Reshaping a minibinder against the urease accessory protein UreE

Target, UreE from Marinobacterium (possibly a single domain): MFEVHERLGTHCHEPVVAKVTLTHDQRDRGRLKLTSDTGEEVRVFLERGKPLLVGEYLKSVCGRHLQVEGAQEEVLEAGCDDWRTFARACYHLGNRHVRIEVGDRWLRIKPDHVLEEMLQLLGLETRQCEAVFMPESGAYAHGHHHHDH

Starting binder, 92 residues: QRRSERRRRNFRRYFREYMRLYYRLPEKERRRFYREFYRMYGRNPEDNSKFHFYDVFYEAYHIVQRQAQEEEEDEEEAEMRAARHHHHHHHH

This is the structural model for those sequences.
């Protein structure tokens, strides 16, 4: 069993003994019970409001390290060739507190028929696919963390 | 006139889809959504220019989902702590 109280960031070169493959919703939890890729139980006790990063290293109280992987999950992808149209779509989704993954004139959200219709009406082409969903963090997510312990 | 009629038809359609999402929530979360939605929207539901229905719906839905997640996390933590205590003291 792994008991995790500590995050090590994405730049740790320590050997890992197990991986956990997590959806975005799972990465967004501070209290979580999981099963690792080796079948061992993992219990997570971390600060709420700080989603785990894909590729992040975790330290168990026993001294062993794990790595977070992103799970493939259903997403709605939308895109267009026009930057103004794309920017307007991001604005309207953000105004509705929708978590969006932002790319070069494409975005991803969790599947939602109502939002899909809105995006199409704004001029974006949509499709449903599977991806590791990595939405944008808040603009100030890193600015108030001066204690990296 | 036509624009007004088309706007009313679109509202009814989207409202039905939103109510489908609403009824997928467990009963406890539906009651919380109802309170949050009416707190934000229900004082003047006919004035869509000031309180856009879609924005209020998604805000209320987000609040309720966050609250449910925090409660699930609290329950999970309690279970993990109880299992650790039980493992050390009761399986021997």
């Amino acid at each position: 069993m792994f008991e995790v109280h500590e995050r090590l960031g994405t730049h740790c070169h320590e050997p890992v003994v197990a991986k956990v493959t997590l959806t975005h919703d799972q990465r967004d939890r501070g209290r979580l019970k999981l099963t690792s890729d080796t079948g061992e139980e993992v219990r997570v006790f971390l600060e709420r409001g700080k989603p785990l990063l894909v590729g992040e290293y975790l330290k168990s109280v026993c001294g062993r390290h794990l790595q977070v992987e992103g799970a493939q999950e259903e997403v709605l992808e939308a895109g267009c060739d026009d930057w103004r149209t794309f920017a307007r779509a991001c604005y309207h989704l953000g105004n509705r507190h929708v978590r969006i993954e932002v790319g070069d004139r494409w975005l991803r959200i969790k599947p939602d028929h109502v939002l899909e219709e809105m995006l199409q009406l704004l001029g974006l082409e949509t499709r449903q696919c599977e991806a590791v969903f990595m939405p944008e963090s808040g603009a100030y997510a890193h600015g108030h963390h001066h204690h990296d312990h | 006139q036509r624009r007004s009629e088309r706007r009313r038809r679109n509202f009814r359609r989207y409202f039905r889809e939103y109510m489908r999402l609403y009824y997928r929530l467990p009963e406890k979360e539906r009651r919380r959504f109802y309170r949050e939605f009416y707190r934000m929207y229900g004082r003047n539901p006919e004035d869509n220019s000031k309180f856009h229905f879609y924005d209020v719906f998604y805000e209320a839905y987000h609040i309720v989902q966050r609250q449910a997640q925090e409660e699930e996390e609290d329950e999970e933590e309690a279970e993990m702590r109880a299992a650790r205590h039980h493992h050390h003291h009761h399986h021997h």

The site combined an arginine-rich stretch of the target (Arg29, Arg31, Arg48 and their neighbours) with an area around Asn95, His97, Val114 and Glu117. The binder's third helix ran across both, while its first helix lay against Val114 and Glu117. All structures and binding effects described here were computed, and none was measured.

Round 1. E73W and M80Y changed the third helix. Glu73 had formed a salt bridge with target Arg48 and hydrogen bonds to the backbone of Gly30 and Arg31, while Met80 had rested against Leu32, Lys33, Arg43 and Phe45. The pair was expected to hurt binding. No reliable complex emerged, perhaps because tryptophan could not reproduce the carboxylate's bonds, although the rigid tyrosine may have contributed.

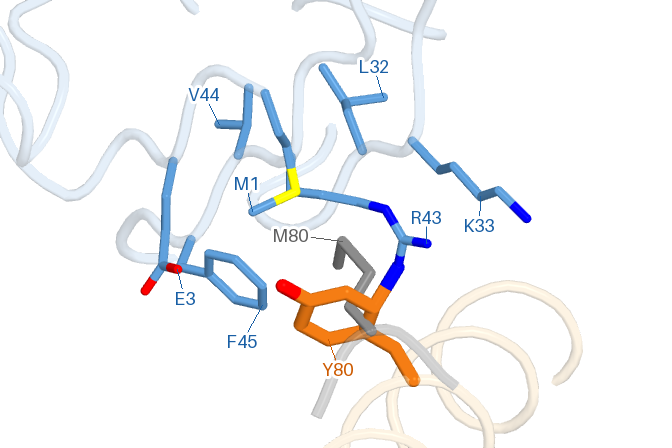
M80Y near target Leu32, Lys33, Arg43 and Phe45, with the old side chain gray, the new one orange and target residues blue. These views use one predicted model apiece and draw its polar contacts as dashes; the discussion ignores those that don't recur across predictions.

Round 2. Q69R replaced a glutamine that hydrogen-bonded to the backbone of target Asp28 and leaned on Arg29. This was expected to hurt, and the starting sequence remained the working design. The binder's placement became uncertain, possibly because a longer, positive side chain suited neither that hydrogen bond nor the neighbouring arginine.

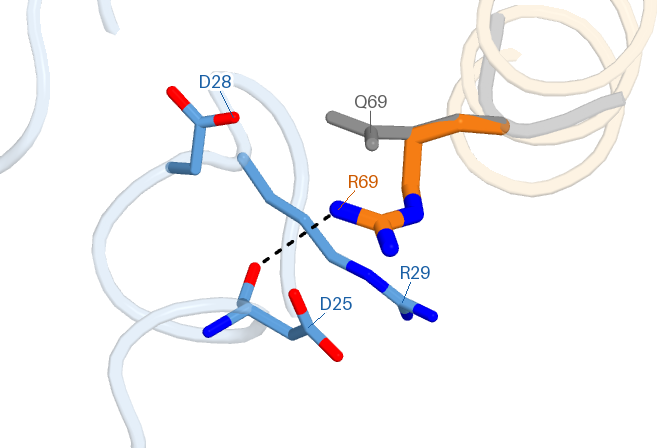
Q69R beside target Asp25, Asp28 and Arg29.

Round 3. Y18L and Y54I exchanged tyrosines for aliphatic residues. Tyr18 had contacted target Val114, and Tyr54 had only grazed Arg96. Together they were expected to help, and both entered the working design. Leu18 kept the Val114 contact, Ile54 settled against Arg96, and binder Glu77 gained a salt bridge to Arg48. Smaller side chains may have let the helices sit closer.

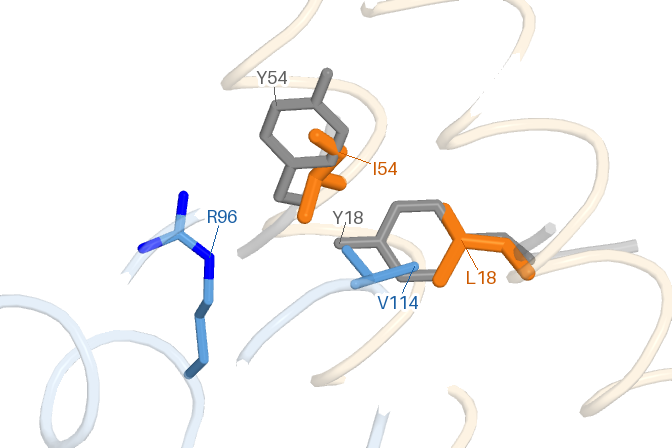
Y18L and Y54I with target Arg96 and Val114.

Round 4. E27P altered a second-helix residue with no lasting target contact, and R84H removed an arginine paired with target Glu3. Little change in binding was expected, so neither was kept. Pro27 stayed off the interface and His84 merely brushed Glu3 and Arg43, suggesting that this outlying salt bridge mattered little.

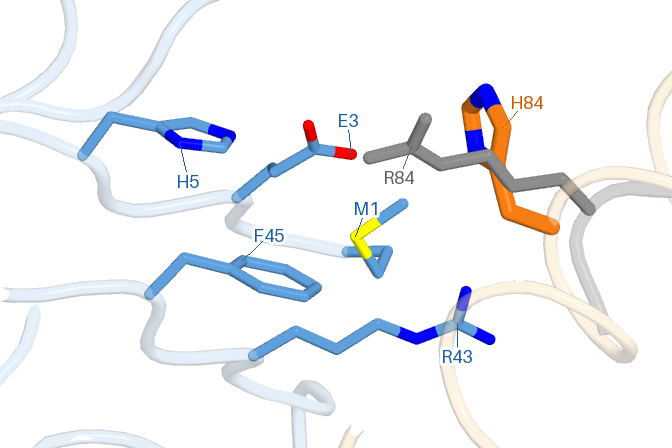
R84H near target Glu3, Arg43 and Phe45.

Round 5. E17T, F51D, E70K and E73K came together. Glu17 had touched target His113 and Val114, Phe51 and Glu70 had skimmed Arg96 and Arg48 respectively, and Glu73 had held Arg48 and the nearby backbone. The set was expected to hurt badly and was dropped. No dependable binding arrangement was found. Lysines facing the target's arginines offered a likely cause, though no replacement was isolated.

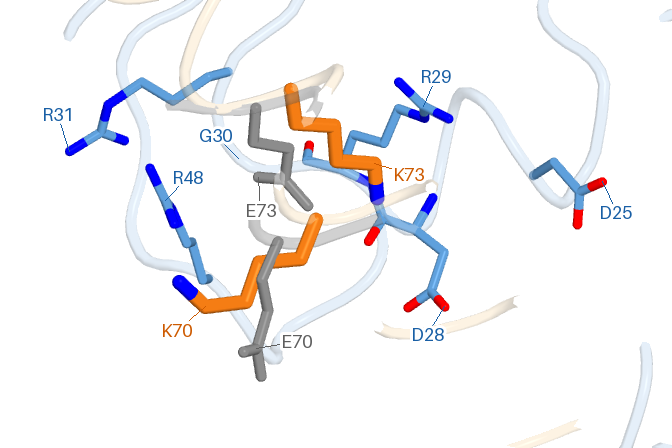
E73K and E70K, overlaid on the earlier design's pose, near target Arg29, Gly30, Arg31 and Arg48.

Round 6. E76L replaced a glutamate lying against target Leu32. The change was expected to help and was carried forward. Leu76 reached Arg31 and Lys33 as well as Leu32, and binder Tyr58 picked up Val114. A nonpolar side chain probably fitted better against the leucine and the hydrocarbon stems of its basic neighbours.

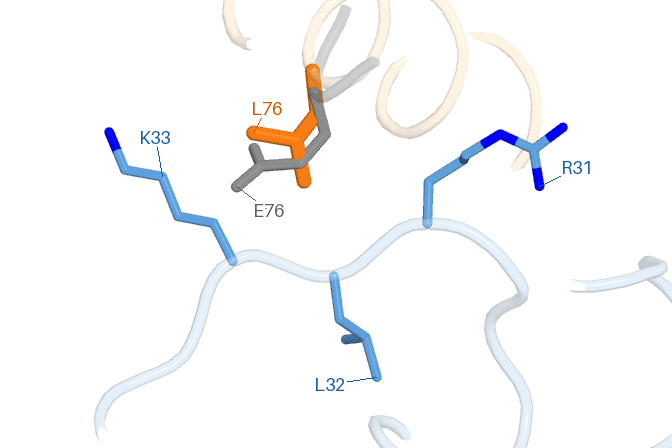
E76L with target Arg31, Leu32 and Lys33.

Round 7. L18V, E70F and E73R were combined with the reversal L76E. Leu18 had met target Val114, Glu70 had lightly touched Arg48, Glu73 had bonded to Arg48 and the backbone, and Leu76 had covered Arg31 through Lys33. The combination was expected to hurt severely, leaving the working design unchanged. The complex could not be modelled with confidence. Plausibly, arginine at 73 repelled its basic surroundings while the benefit of Leu76 was lost.

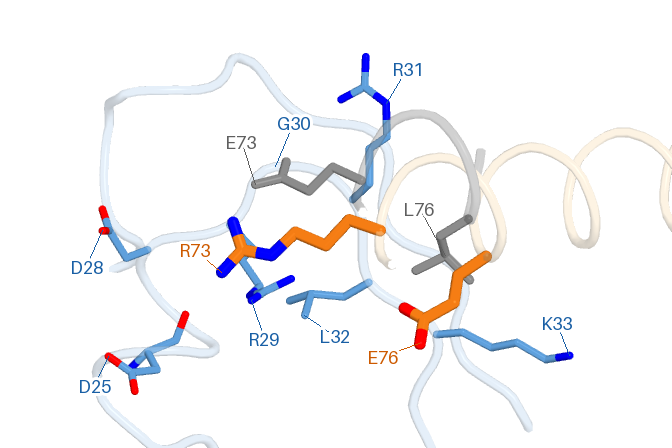
E73R and L76E, superimposed on the earlier design's pose, near target Arg29, Arg31, Leu32 and Lys33.

Round 8. E59Y and E77V each removed a negative charge. Glu59 had contacted target His97, while Glu77 had lain against Phe45 and paired with Arg31 and Arg48. These replacements were expected to hurt and were discarded. Tyr59 still met His97, and Val77 still touched Arg31 and Phe45, but the salt bridges from 77 were gone. That seemed the likelier cost, despite a new backbone hydrogen bond between binder Glu70 and Arg48.

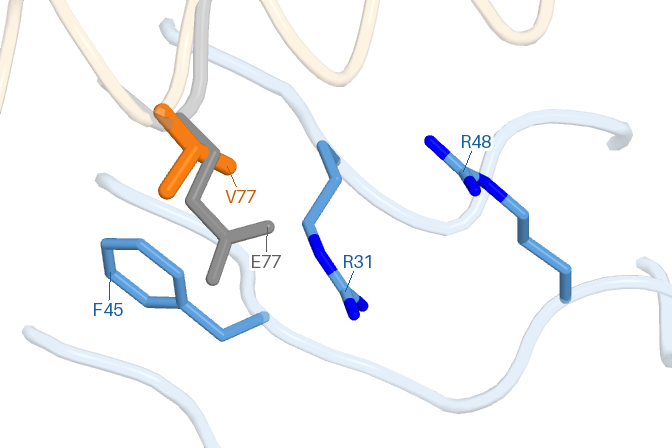
E77V among target Arg31, Phe45 and Arg48.

Round 9. N10D and E17L changed the first helix, where Asn10 had grazed target Leu121 and Glu17 had rested on His113 and Val114. They were expected neither to help nor to hurt, and were not retained. Both new residues kept the old contacts, so position 17 apparently did not need a charge. Binder Glu77 lost its bridge to Arg48 without an evident net cost.

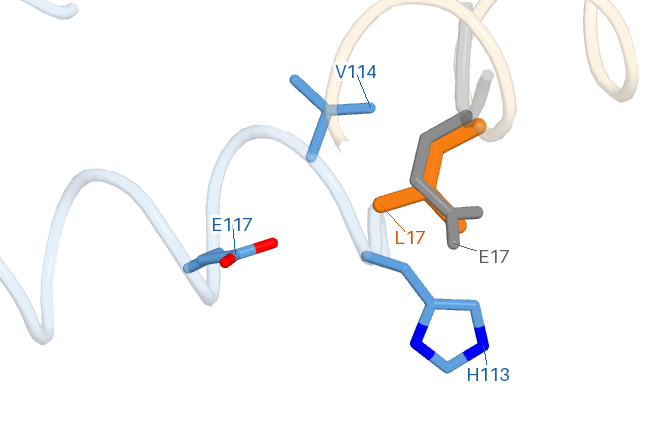
E17L beside target His113, Val114 and Glu117.

Round 10. E72Q neutralized a glutamate paired with target Arg29. Binding was expected to stay about the same, so Glu72 remained. The glutamine hydrogen-bonded to Arg29, which probably compensated for the salt bridge.

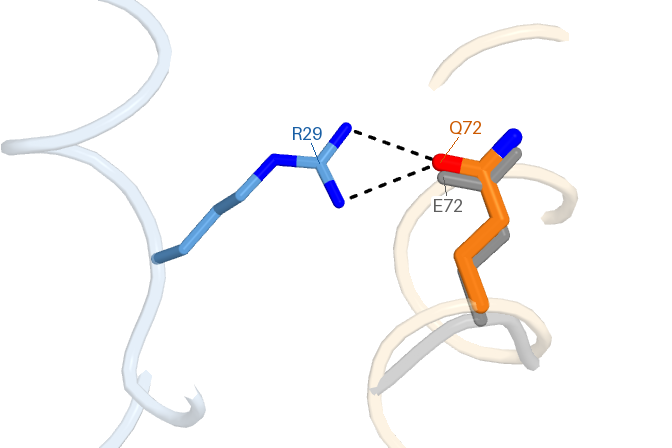
E72Q next to target Arg29.

Round 11. N10H and R84E replaced the asparagine skimming target Leu121 and the arginine paired with Glu3. No real difference was expected, and the working design stood. His10 hydrogen-bonded to Glu117, while Glu84 put a like charge near Glu3. The effects may have cancelled, but round 4 also suggested that position 84 was tolerant.

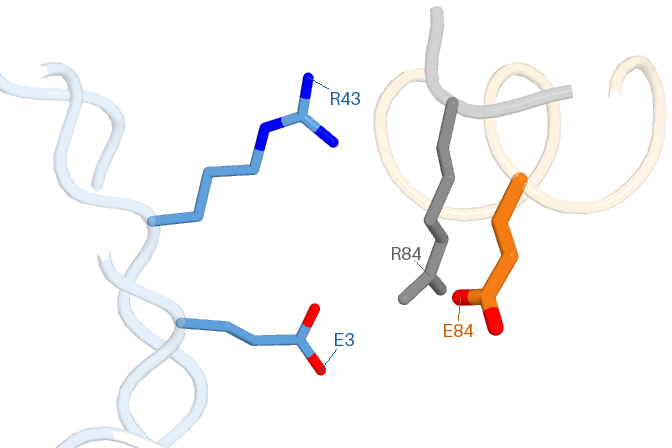
R84E near target Glu3 and Arg43.

Round 12. E79L changed a third-helix glutamate with no consistent target contact. It was expected to have little effect and was set aside. Leu79 found no stable partner either, so its nonpolar surface presumably went unused.

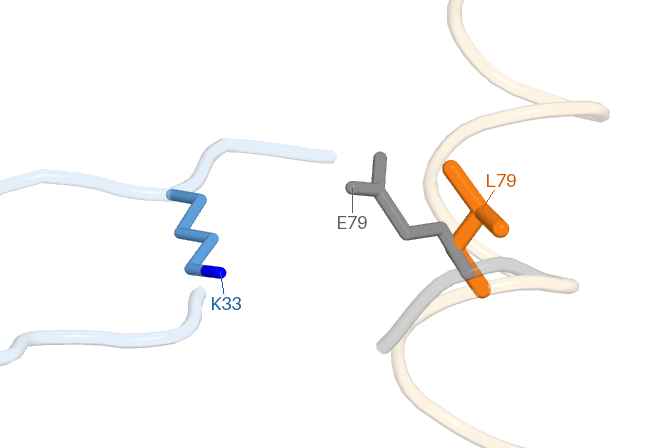
E79L with target Lys33.

Round 13. N10R and Y14D returned to the first helix. Asn10 had been just within reach of target Leu121, and Tyr14 had contacted Val114 and Glu117. The pair was expected to help and joined the working design. Arg10 lay along Glu117 and Leu121, while Asp14 retained Val114 but brought a negative charge close to Glu117. The arginine's reach may have outweighed that repulsion, although neither replacement was tried alone.

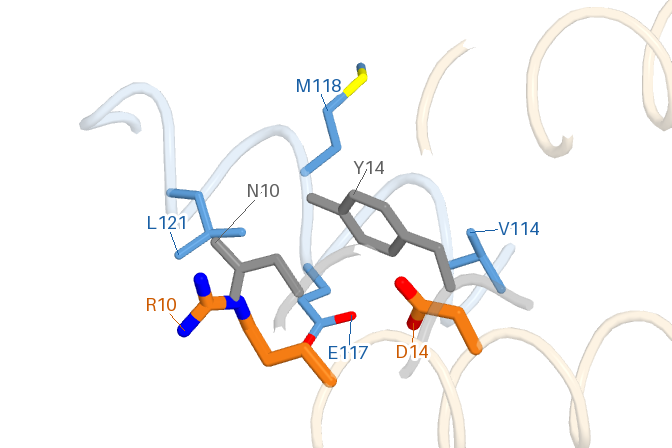
Y14D and N10R with target Val114, Glu117, Met118 and Leu121.

Round 14. Q69L and E77I replaced the glutamine bonded to the backbone of target Asp28 and the glutamate paired with Arg31 and Arg48. They were expected to hurt greatly, and neither was kept. The model gave no trustworthy placement. Neither hydrocarbon side chain could make those polar bonds, a likely explanation consistent with rounds 2 and 8.

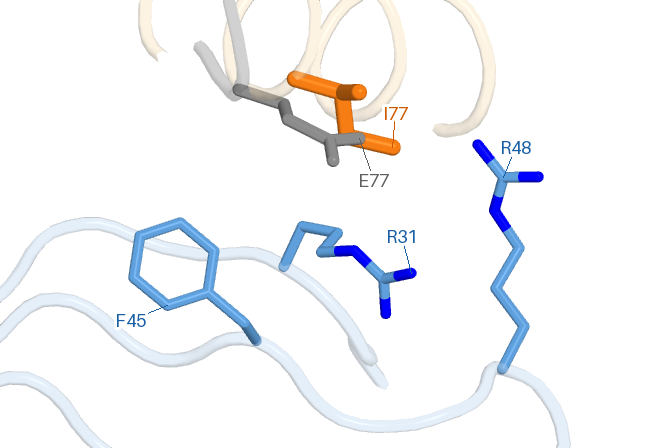
E77I near target Arg31, Phe45 and Arg48.

Round 15. E59K and H62Y changed residues that both rested on target His97. Expected to help, they were adopted together. Lys59 reached Asn95 in addition to His97, and Tyr62 maintained the histidine contact. A longer side chain and a larger ring may have covered this patch more fully.

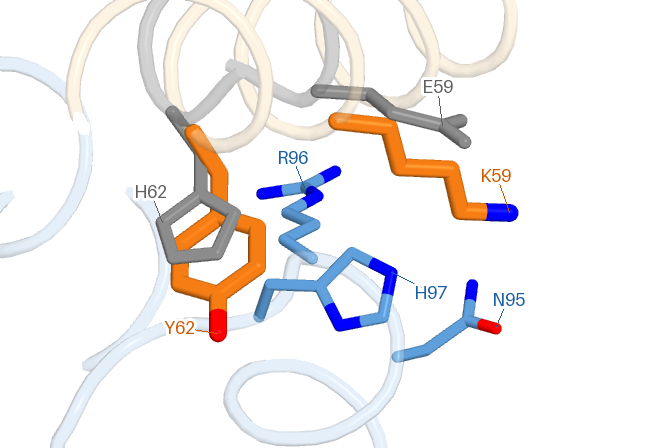
E59K and H62Y with target Asn95, Arg96 and His97.

Round 16. E17Y, F51E, E77D and A82G arrived together. Glu17 had touched target His113 and Val114, Phe51 had brushed Arg96, Glu77 had engaged Arg31, Phe45 and Arg48, and Ala82 had lacked a regular partner. The set was expected to help and became the working design. Tyr17 extended to Asp112, and Asp77 kept the salt bridge to Arg31 while giving up Phe45 and Arg48. Glu51 and Gly82 added no contacts. Elsewhere, binder Arg10 and Lys50 paired with Glu117, and Met80 reached Arg31. Wider coverage and better charge pairing may have supplied the gain, but no single replacement could be credited.

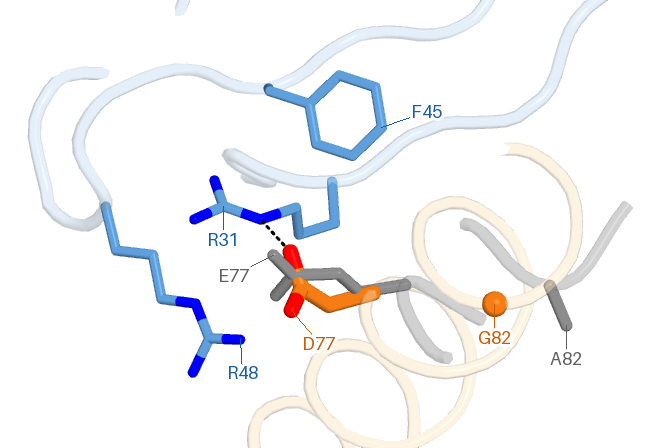
E77D and A82G, shown with target Arg31, Phe45 and Arg48.

Round 17. R66K and E70D both preserved charge. Arg66 had paired with target Asp28 while sitting close to Arg99, and Glu70 had grazed Arg48. Binding was expected to be essentially unchanged, so neither was taken forward. Lys66 held no persistent contact and Asp70 remained marginal. Losing the attraction to Asp28 may have been offset by relief from Arg99.

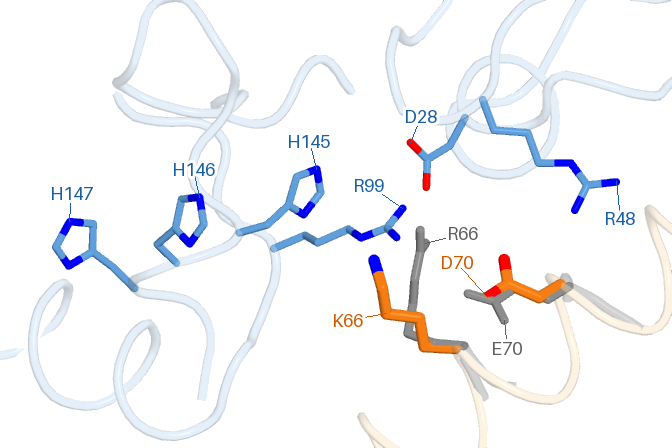
R66K and E70D near target Asp28, Arg48 and Arg99.

The best design overall came from round 16. It carried N10R, Y14D, E17Y, Y18L, F51E, Y54I, E59K, H62Y, E76L, E77D and A82G, had a confidently modelled interface, and was predicted to bind far better than the start.

Final binder: QRRSERRRRRFRRDFRYLMRLYYRLPEKERRRFYREFYRMYGRNPEDNSKEHFIDVFYKAYYIVQRQAQEEEEDELDAEMRGARHHHHHHHH

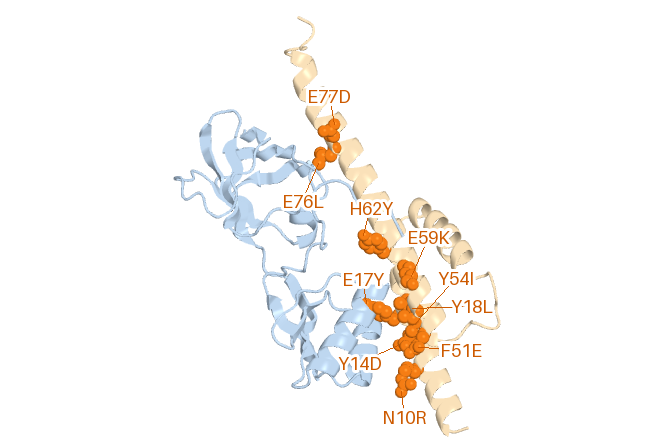
The final complex, with the target pale blue, the binder pale orange and side chains that differ from the start shown as orange spheres.

Against the target's arginine-rich stretch, the predictions favored acidic and hydrogen-bonding binder residues: Glu73 at Arg48 and the Gly30 and Arg31 backbone, an acid at 77 facing Arg31, and Gln69 at the Asp28 backbone. Beside them, nonpolar Leu76 suited target Leu32, and Met80 covered Leu32 and Phase45's side of the patch, reaching Arg43 as well. Of the improvements, only Leu76 was shown on its own.

Across the rest of the site, the favored designs placed binder Tyr17, Leu18 and Ile54 around target Val114, Tyr58 against Arg96 and Leu115, and Lys59 and Tyr62 on His97. Positive residues at 10, 13 and 50 paired with target Glu117. Binder positions 66, 79 and 84 appeared tolerant, as did glutamine at 72.

The predictions argued against basic or bulky aromatic residues at 73, arginine or leucine at 69, and branched hydrocarbons at 77, although most of that evidence came from combined replacements. They favored preserving those polar bonds while adding nonpolar contact beside them.